Designing a helical minibinder against the chemotaxis protein CheY

A glutamate stands out on one helix of CheY, a negative charge with leucines and a proline for neighbours. The protein considered here came from an unclassified member of the Planctomycetota, and the sequence may represent one domain of it. Its intended partner was a 63-residue minibinder. All structures and outcomes below were predicted by computation, and none was measured in an assay.

The target sequence was MIPTRRILLADDDNALRAGVADLLLELGLEVVEAQTGLEAVEQARTRRVHAALLDLHMPECTGLEAIPLLHLAHVGLPCIVYSGALTAGLELAARQAGAFAVLSKPVNPTLLRSEILRALESGRHSQGG

The starting binder sequence was SKLRDKILKKIIEFLRKNLKPFRKKFYELMEELGLDEDTGEILRVIAKKEFVKSLFEKFKAEQ

Structure prediction before any mutation:
Amino acid sequence: MIPTRRILLADDDNALRAGVADLLLELGLEVVEAQTGLEAVEQARTRRVHAALLDLHMPECTGLEAIPLLHLAHVGLPCIVYSGALTAGLELAARQAGAFAVLSKPVNPTLLRSEILRALESGRHSQGG
Amino acid sequence: SKLRDKILKKIIEFLRKNLKPFRKKFYELMEELGLDEDTGEILRVIAKKEFVKSLFEKFKAEQ
């Protein structure tokens, strides 16, 4: 029996977020949506989530700024960051914030699927499982 | 966990009020120092992570 997994998806671009949510739903995942990093943290406070997929650039609170807060809500929550302007410096910043993985936009659906599945598997083992 | 949730809620409320002014001042400093945007983002992330840790400890101590 495979429990349904829930992805926290944060992106302020409504059309892109809806498209990514559709991909996650096709994988059989539940999706909790947010438009800012602080909204993502609020959703994580009130819902059980198993991984987060965060746009780097969001108003109020960026995806990188959200990761430490998400880890306060859920210790070890795998957080994947994606960005259209990814540089080596931003990738380093993401890893310093605690990101599980960093992806470039436009997001390759096959790569997204594999990284999400890796993140969900990682979270199971990191919970002592 | 009830304690952690209370503390996190306080941190969120504090950041909603203060995050934009903090970010503005940080970018002004990075520009003054001649740092590029990528370097500025790395430093901001590090500083923010340490700041969040200190807020957590501060609010925890107040409980």
């Amino acid at each position: 029996m495979i429990p349904t997994r829930r992805i926290l998806l944060a992106d302020d671009d409504n059309a892109l977020r809806a498209g990514v949510a559709d991909l996650l739903l096709e994988l059989g995942l539940e999706v909790v949506e947010a438009q800012t990093g602080l909204e993502a943290v609020e959703q994580a406070r009130t819902r059980r989530v198993h991984a987060a997929l965060l746009d780097l650039h969001m108003p109020e609170c960026t995806g990188l700024e959200a990761i430490p807060l998400l880890h306060l809500a859920h210790v070890g929550l795998p957080c994947i960051v994606y960005s259209g302007a990814l540089t080596a410096g931003l990738e380093l910043a993401a890893r310093q914030a605690g990101a599980f993985a960093v992806l470039s936009k436009p997001v390759n659906p096959t790569l997204l699927r594999s990284e999400i599945l890796r993140a969900l598997e990682s979270g199971r083992h990191s919970q002592g499982g | 966990s009830k304690l952690r949730d209370k503390i996190l809620k306080k941190i969120i409320e504090f950041l909603r009020k203060n995050l934009k002014p903090f970010r503005k001042k940080f970018y002004e400093l990075m520009e003054e120092l001649g740092l590029d945007e990528d370097t500025g983002e790395i430093l901001r992330v590090i500083a923010k992570k340490e700041f969040v840790k200190s807020l957590f400890e501060k609010f925890k101590a107040e409980q």

The glutamate, target Glu65, belongs to the same helical stretch as Leu64, Pro68, Leu69 and Leu72. Another target helix carries Leu38, Val41 and Arg45, and a third carries Leu90, Leu92, Ala93, Gln96 and Ala97. Glu60 and Cys61 lie in a nearby loop.

Replacements were always made in the binder, and each variant was compared with the current lead, meaning the best design up to that point. The starting design was the first lead. It could not be placed on the target with confidence, so none of its residues had known contacts.

The first variant, L8A+I12L, shortened one hydrophobic side chain on the binder's first helix and moved the branch point of another. It was expected to hurt binding, and its position on the target remained uncertain. Alanine offers much less nonpolar surface than leucine, but without contacts to compare, neither replacement could be singled out.

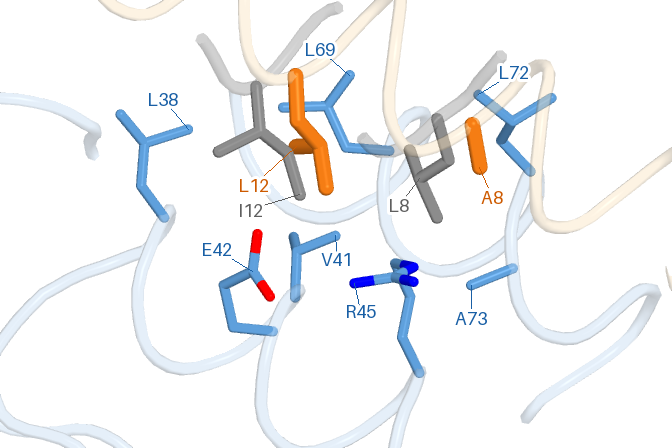
L8A+I12L is shown near target Val41, Arg45, Leu69 and Leu72, with old side chains in gray, new ones in orange and target residues in blue. Throughout, dashed lines are the polar contacts of just the one model drawn; the text follows the consensus of the predictions, so the two can differ.

L15V+K49A trimmed a leucine on the first helix and removed a positive charge from the second. This pair, too, was expected to hurt, and it gave no dependable model of the complex. Valine favors a helix less than leucine does, and alanine lacks the reach of lysine, though either explanation was only a possibility.

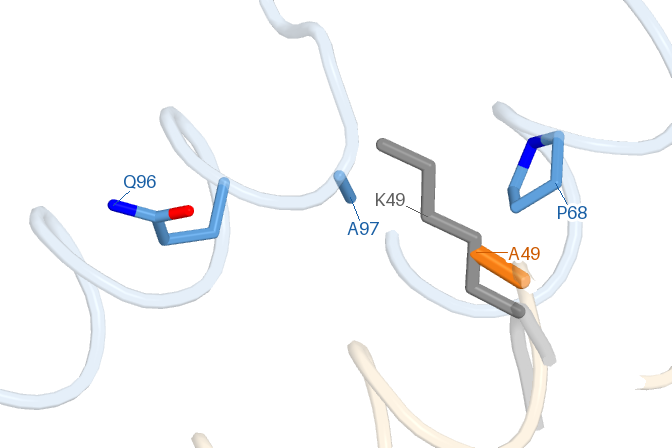
K49A is shown with target Pro68, Gln96 and Ala97.

In I12H+V45I, a polar ring took the place of an isoleucine on the first helix, while a valine on the second grew by one carbon. The expected effect was to hurt binding. The binder still had no settled orientation, which left the cause open.

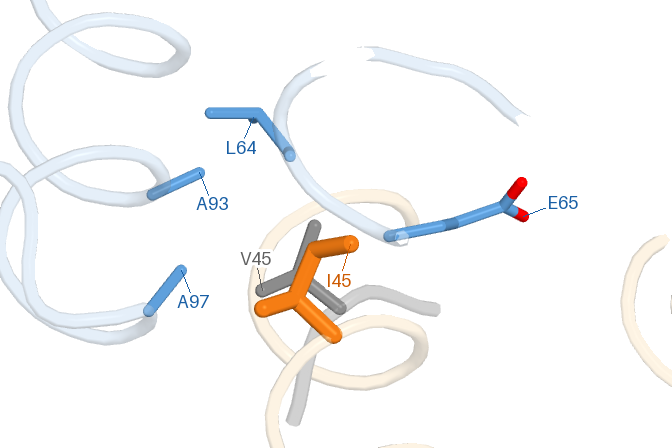
V45I is shown with target Leu64, Glu65, Ala93 and Ala97.

L8F+E41D put an aromatic ring at binder position 8 and shortened an acidic side chain on the second helix. The combination was expected to hurt, again without a reliable binding mode. Aspartate keeps the charge of glutamate but is a poorer helix former, so even this conservative replacement could have carried a cost.

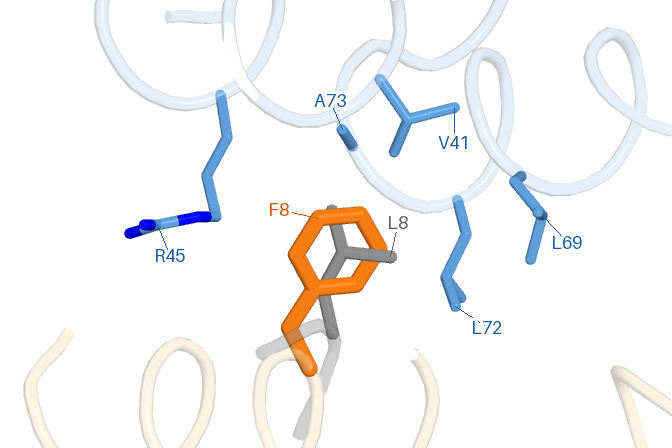
L8F is shown with target Val41, Arg45, Leu69, Leu72 and Ala73.

Both replacements in D5E+L15A fell on the first helix, where one lengthened an acid and the other cut a leucine back to a methyl group. They were expected to hurt, and no trustworthy interface appeared. Both new residues are comfortable in helices, so helix preference alone seemed an unlikely reason.

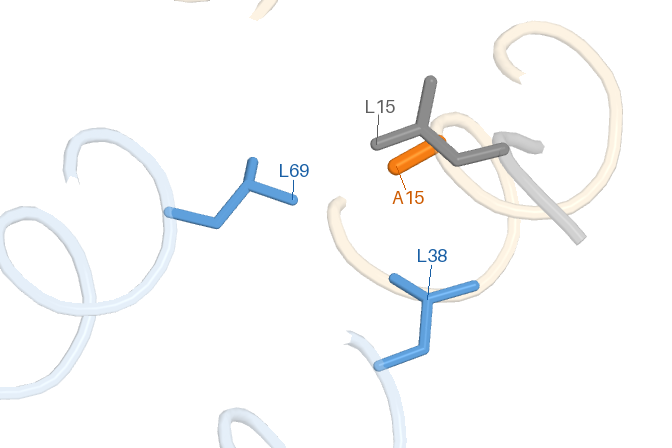
L15A is shown with target Leu38 and Leu69.

R23M+D38E exchanged an arginine on the first helix for uncharged methionine and extended an aspartate on the second. Here the change was also expected to hurt. Methionine cannot form the salt bridges open to arginine, but the placement was too uncertain to show whether that mattered.

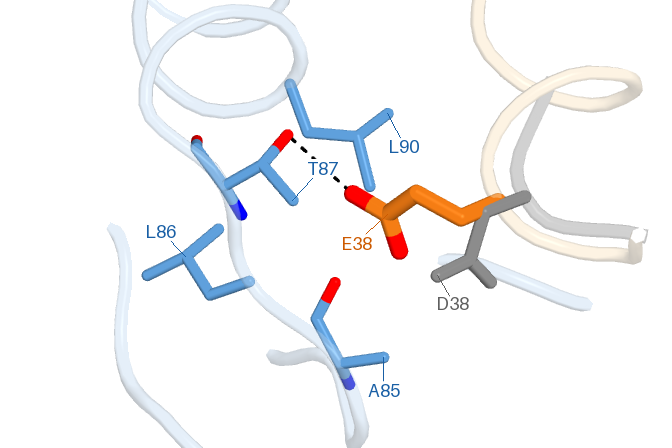
D38E is shown with target Ala85, Leu86, Thr87 and Leu90, with the old binder superimposed on the new pose.

D5S+L15G replaced an acid on the first helix with a small polar residue and removed the side chain at position 15 altogether. Relative to the starting design, it was expected to hurt. Glycine makes a helix more flexible, a possible burden for a binder that still lacked a defined way of docking.

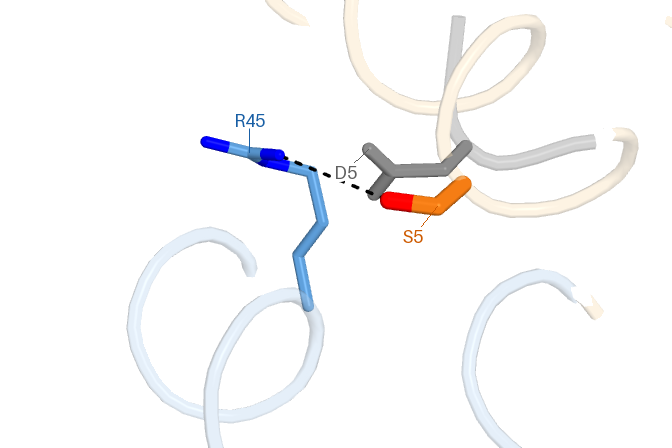
D5S is shown with target Arg45.

L8F+L15A combined two replacements already seen with other partners, adding bulk at one point on the first helix and removing it two turns later. This redistribution was expected to hurt as well. No credible interface was available to explain it.

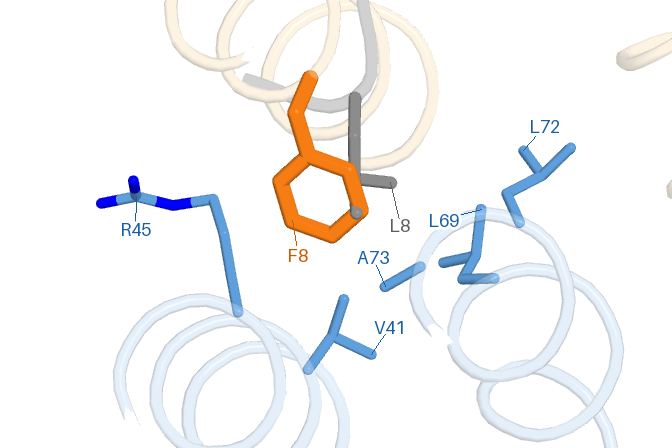
L8F, here paired with L15A, is shown with target Val41, Arg45, Leu69, Leu72 and Ala73.

K9R+I42M kept a positive charge on the first helix and swapped a branched hydrophobic residue on the second for a flexible one. It was expected to make little difference, and the docking stayed unresolved. Preserving the chemical class at both positions may have limited the effect. The variant was not kept.

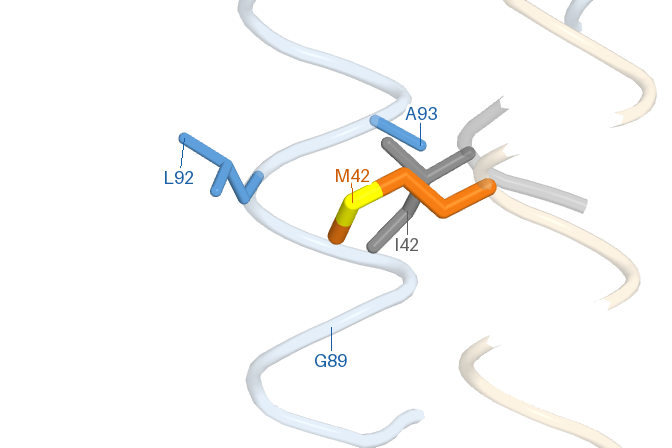
I42M is shown with target Gly89, Leu92 and Ala93.

R4S+E41T replaced a long charged residue on each helix with a short one bearing a hydroxyl group. Together they were expected to hurt. With the complex still poorly defined, the loss of charge could not be separated from the lower helix preference of serine and threonine.

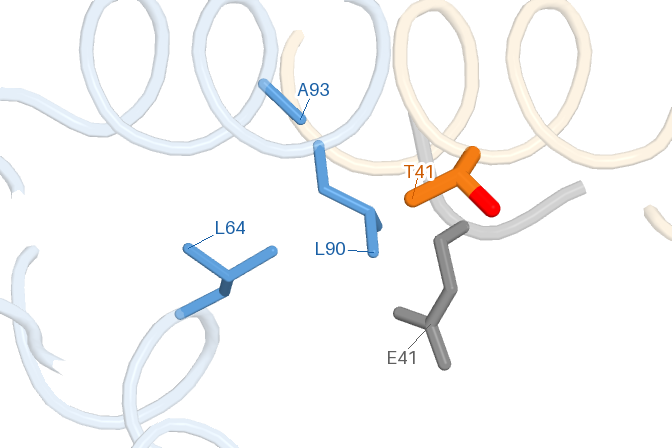
E41T is shown with target Leu64, Leu90 and Ala93.

L8N+R23Y made binder position 8 polar and position 23 aromatic. It was expected to hurt and yielded no reliable placement. Every variant so far that altered Leu8 or Arg23 had fared worse, which suggested that both were worth retaining, although neither had been changed alone.

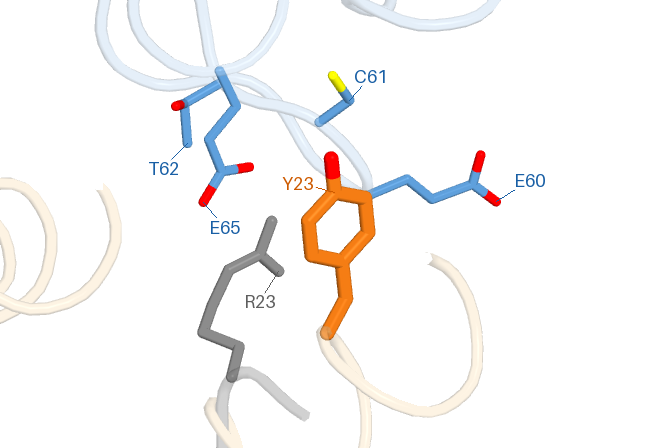
R23Y is shown with target Glu60, Cys61, Thr62 and Glu65.

I42V+R44H shortened two side chains on the second helix, taking a carbon from isoleucine and exchanging arginine for a compact, mostly neutral ring. The pair was expected to help, and the binder could now be placed with confidence. Its Val42 rested against target Leu92 and Ala93, while His44 only grazed target Glu65. The smaller side chains may have let the helix sit closer to the target, but their separate contributions were unknown. This variant became the current lead.

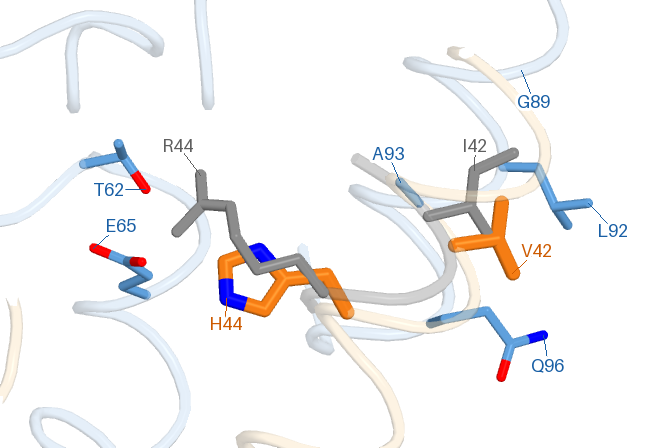
I42V+R44H is shown with target Thr62, Glu65, Gly89, Leu92, Ala93 and Gln96.

L15P+V45T altered a hydrophobic contact on each helix. In the current lead, binder Leu15 lay against target Leu38 and Leu69, and binder Val45 nestled among target Leu64, Ala93, Gln96 and Ala97. The variant was expected to hurt greatly, and the well-defined binding mode disappeared. Proline lacks the backbone hydrogen needed for helical hydrogen bonding and probably distorted the first helix. Threonine is shaped like valine but would bring a hydroxyl into largely nonpolar surroundings. Either could have been responsible, and the lead stayed unchanged.

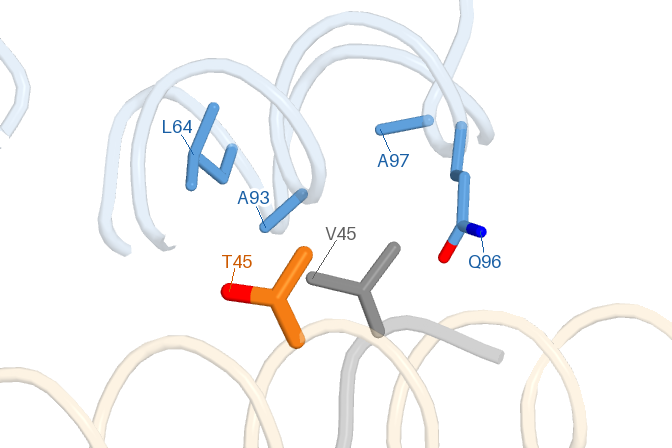
V45T is shown with target Leu64, Ala93, Gln96 and Ala97.

L19I+K48F changed binder Leu19, which touched target Cys61 and Glu65, and binder Lys48, which formed a salt bridge with that same glutamate. It was expected to help greatly. Ile19 kept the contacts of the leucine, while Phe48 spread across target Glu65, Pro68 and Leu69. Elsewhere, binder His44 now packed against Glu65 and formed a hydrogen bond with it, and binder Ile46 reached target Gln96. Binder Asp5 lost its packing against target Arg45, although the two were joined by a salt bridge in the new model.

A plausible reading was that the phenyl ring covered nonpolar surface that lysine had left unused, while histidine supplied a polar partner for the glutamate. An exposed salt bridge competes with water and can be worth less than such burial. Since no variant isolated Phe48 from Ile19, the credit belonged to the pair. Both were carried forward into the new lead, along with Val42 and His44.

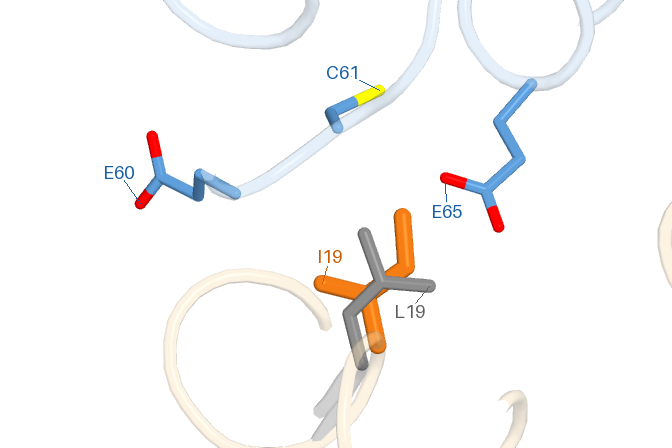
L19I is shown with target Glu60, Cys61 and Glu65.

D5S+V45I addressed the salt bridge from binder Asp5 to target Arg45 and the seat of binder Val45 among target Leu64, Ala93, Gln96 and Ala97. Predicted binding was essentially unchanged. Ser5 formed a hydrogen bond with the arginine, and Ile45 kept the valine's partners except Ala93. Binder Arg16 also met target Leu38, and binder Val52 met target Leu72. These small exchanges apparently balanced out, and the current lead was retained.

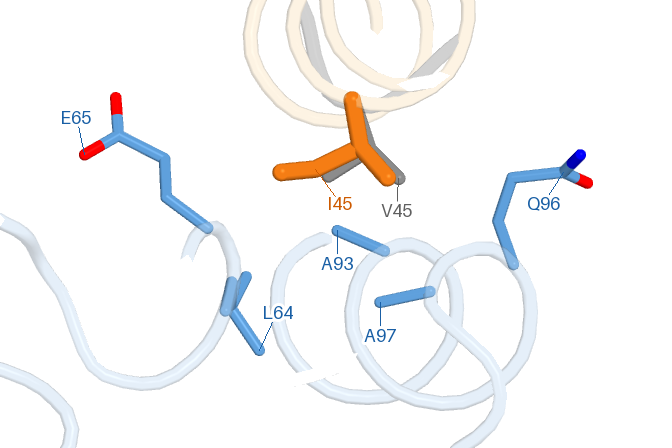
V45I is shown with target Leu64, Glu65, Ala93, Gln96 and Ala97.

D5S+E37R paired the same replacement of the salt-bridging Asp5 with a charge reversal at Glu37, a residue on the second helix that had no persistent contact with the target. It was expected neither to help nor to hurt. Ser5 again formed a hydrogen bond with target Arg45, binder Val52 gained contact with target Leu72, and Arg37 found no lasting partner. The charge at position 37 probably mattered little because it lay outside the interface. The lead was kept.

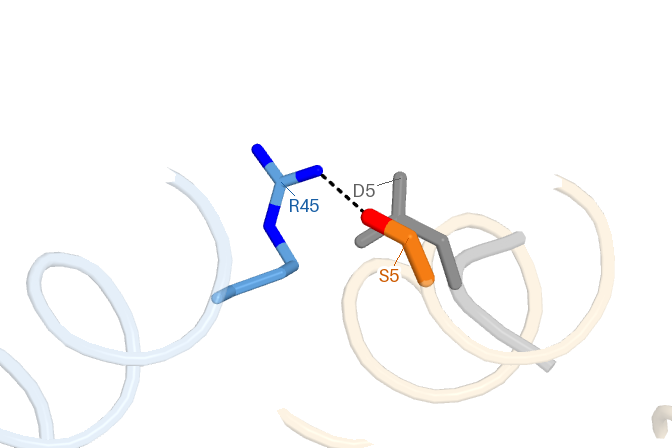
D5S is shown with target Arg45.

V45I+F56Y enlarged two residues on the second helix: Val45, in its hollow beside target Leu64, and Phe56, which leaned on target Leu72. The expected effect was negligible, leaving the lead in place. Ile45 again touched target Leu64, Gln96 and Ala97 but not Ala93, and Tyr56 preserved the contact with Leu72. Tyrosine retains the aromatic ring, which was presumably the useful part of the phenylalanine.

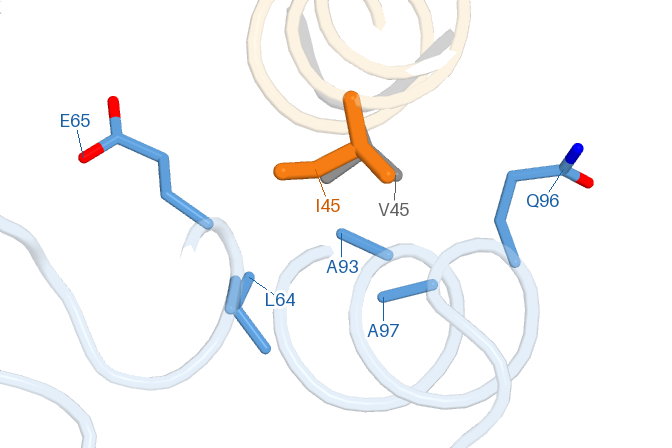
V45I, here paired with F56Y, is shown with target Leu64, Glu65, Ala93, Gln96 and Ala97.

D5S+L15G was then applied to the current lead, where Asp5 paired with target Arg45 and Leu15 touched target Leu38 and Leu69. This time it was expected to leave binding about the same, and it was not adopted. Ser5 formed a hydrogen bond with the arginine, while Gly15 scarcely reached Leu38. Binder Arg16 and Ile19 both gained contact with Leu38, although Ile19 let go of target Glu65, and binder Val52 added target Leu72.

Neighbouring side chains thus seemed to make up for the missing leucine. The same pair had been expected to hurt the starting design, a reminder that the effect of a replacement can depend on the rest of the sequence.

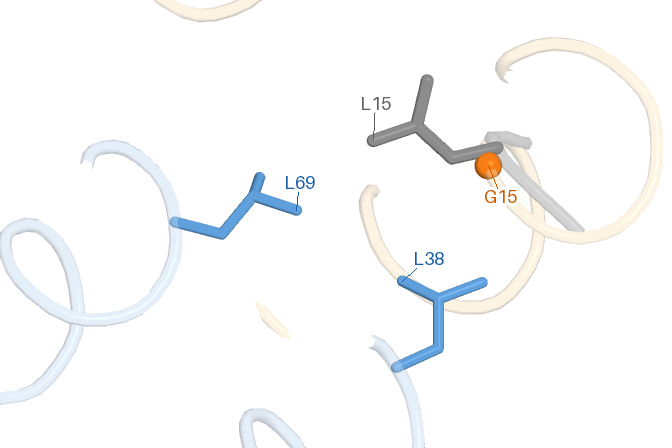
L15G is shown with target Leu38 and Leu69.

The best design overall carried L19I+I42V+R44H+K48F. It was predicted to bind far better than the starting design, through a confidently modelled interface.

Its sequence was SKLRDKILKKIIEFLRKNIKPFRKKFYELMEELGLDEDTGEVLHVIAFKEFVKSLFEKFKAEQ

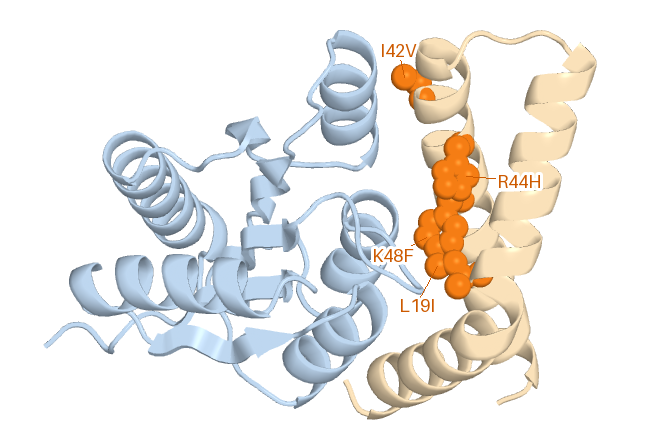
The whole final complex is shown with the target in pale blue, the binder in pale orange and the side chains that differ from the start as orange spheres.

The predictions favored a binder that covered the target's nonpolar surface with two helices while giving Glu65 polar partners. In the best design, binder Phe48 lay over target Glu65, Pro68 and Leu69, and Ile19 sat beside Cys61. Binder His44 and Arg23 served the glutamate through a hydrogen bond and a salt bridge. Along the target helix bearing Ala93, compact hydrophobic residues were favored: valine at binder position 42, and valine or isoleucine at 45. Binder Val52 and an aromatic residue at 56, either phenylalanine or tyrosine, extended the coverage to target Leu69 and Leu72.

On the first helix, the models supported keeping the hydrophobic Leu8 and Ile12 against target Val41 and the side chain of Arg45, with basic residues at binder positions 16 and 23 facing the acidic Glu60 and Glu65. Aspartate or serine could partner target Arg45 from position 5, position 37 accepted either charge, and position 15 tolerated glycine once the interface was established. The predictions argued against combining a proline within the first helix with a polar residue at binder position 45, and they gave no support to replacing Leu8 or removing the charge of Arg23.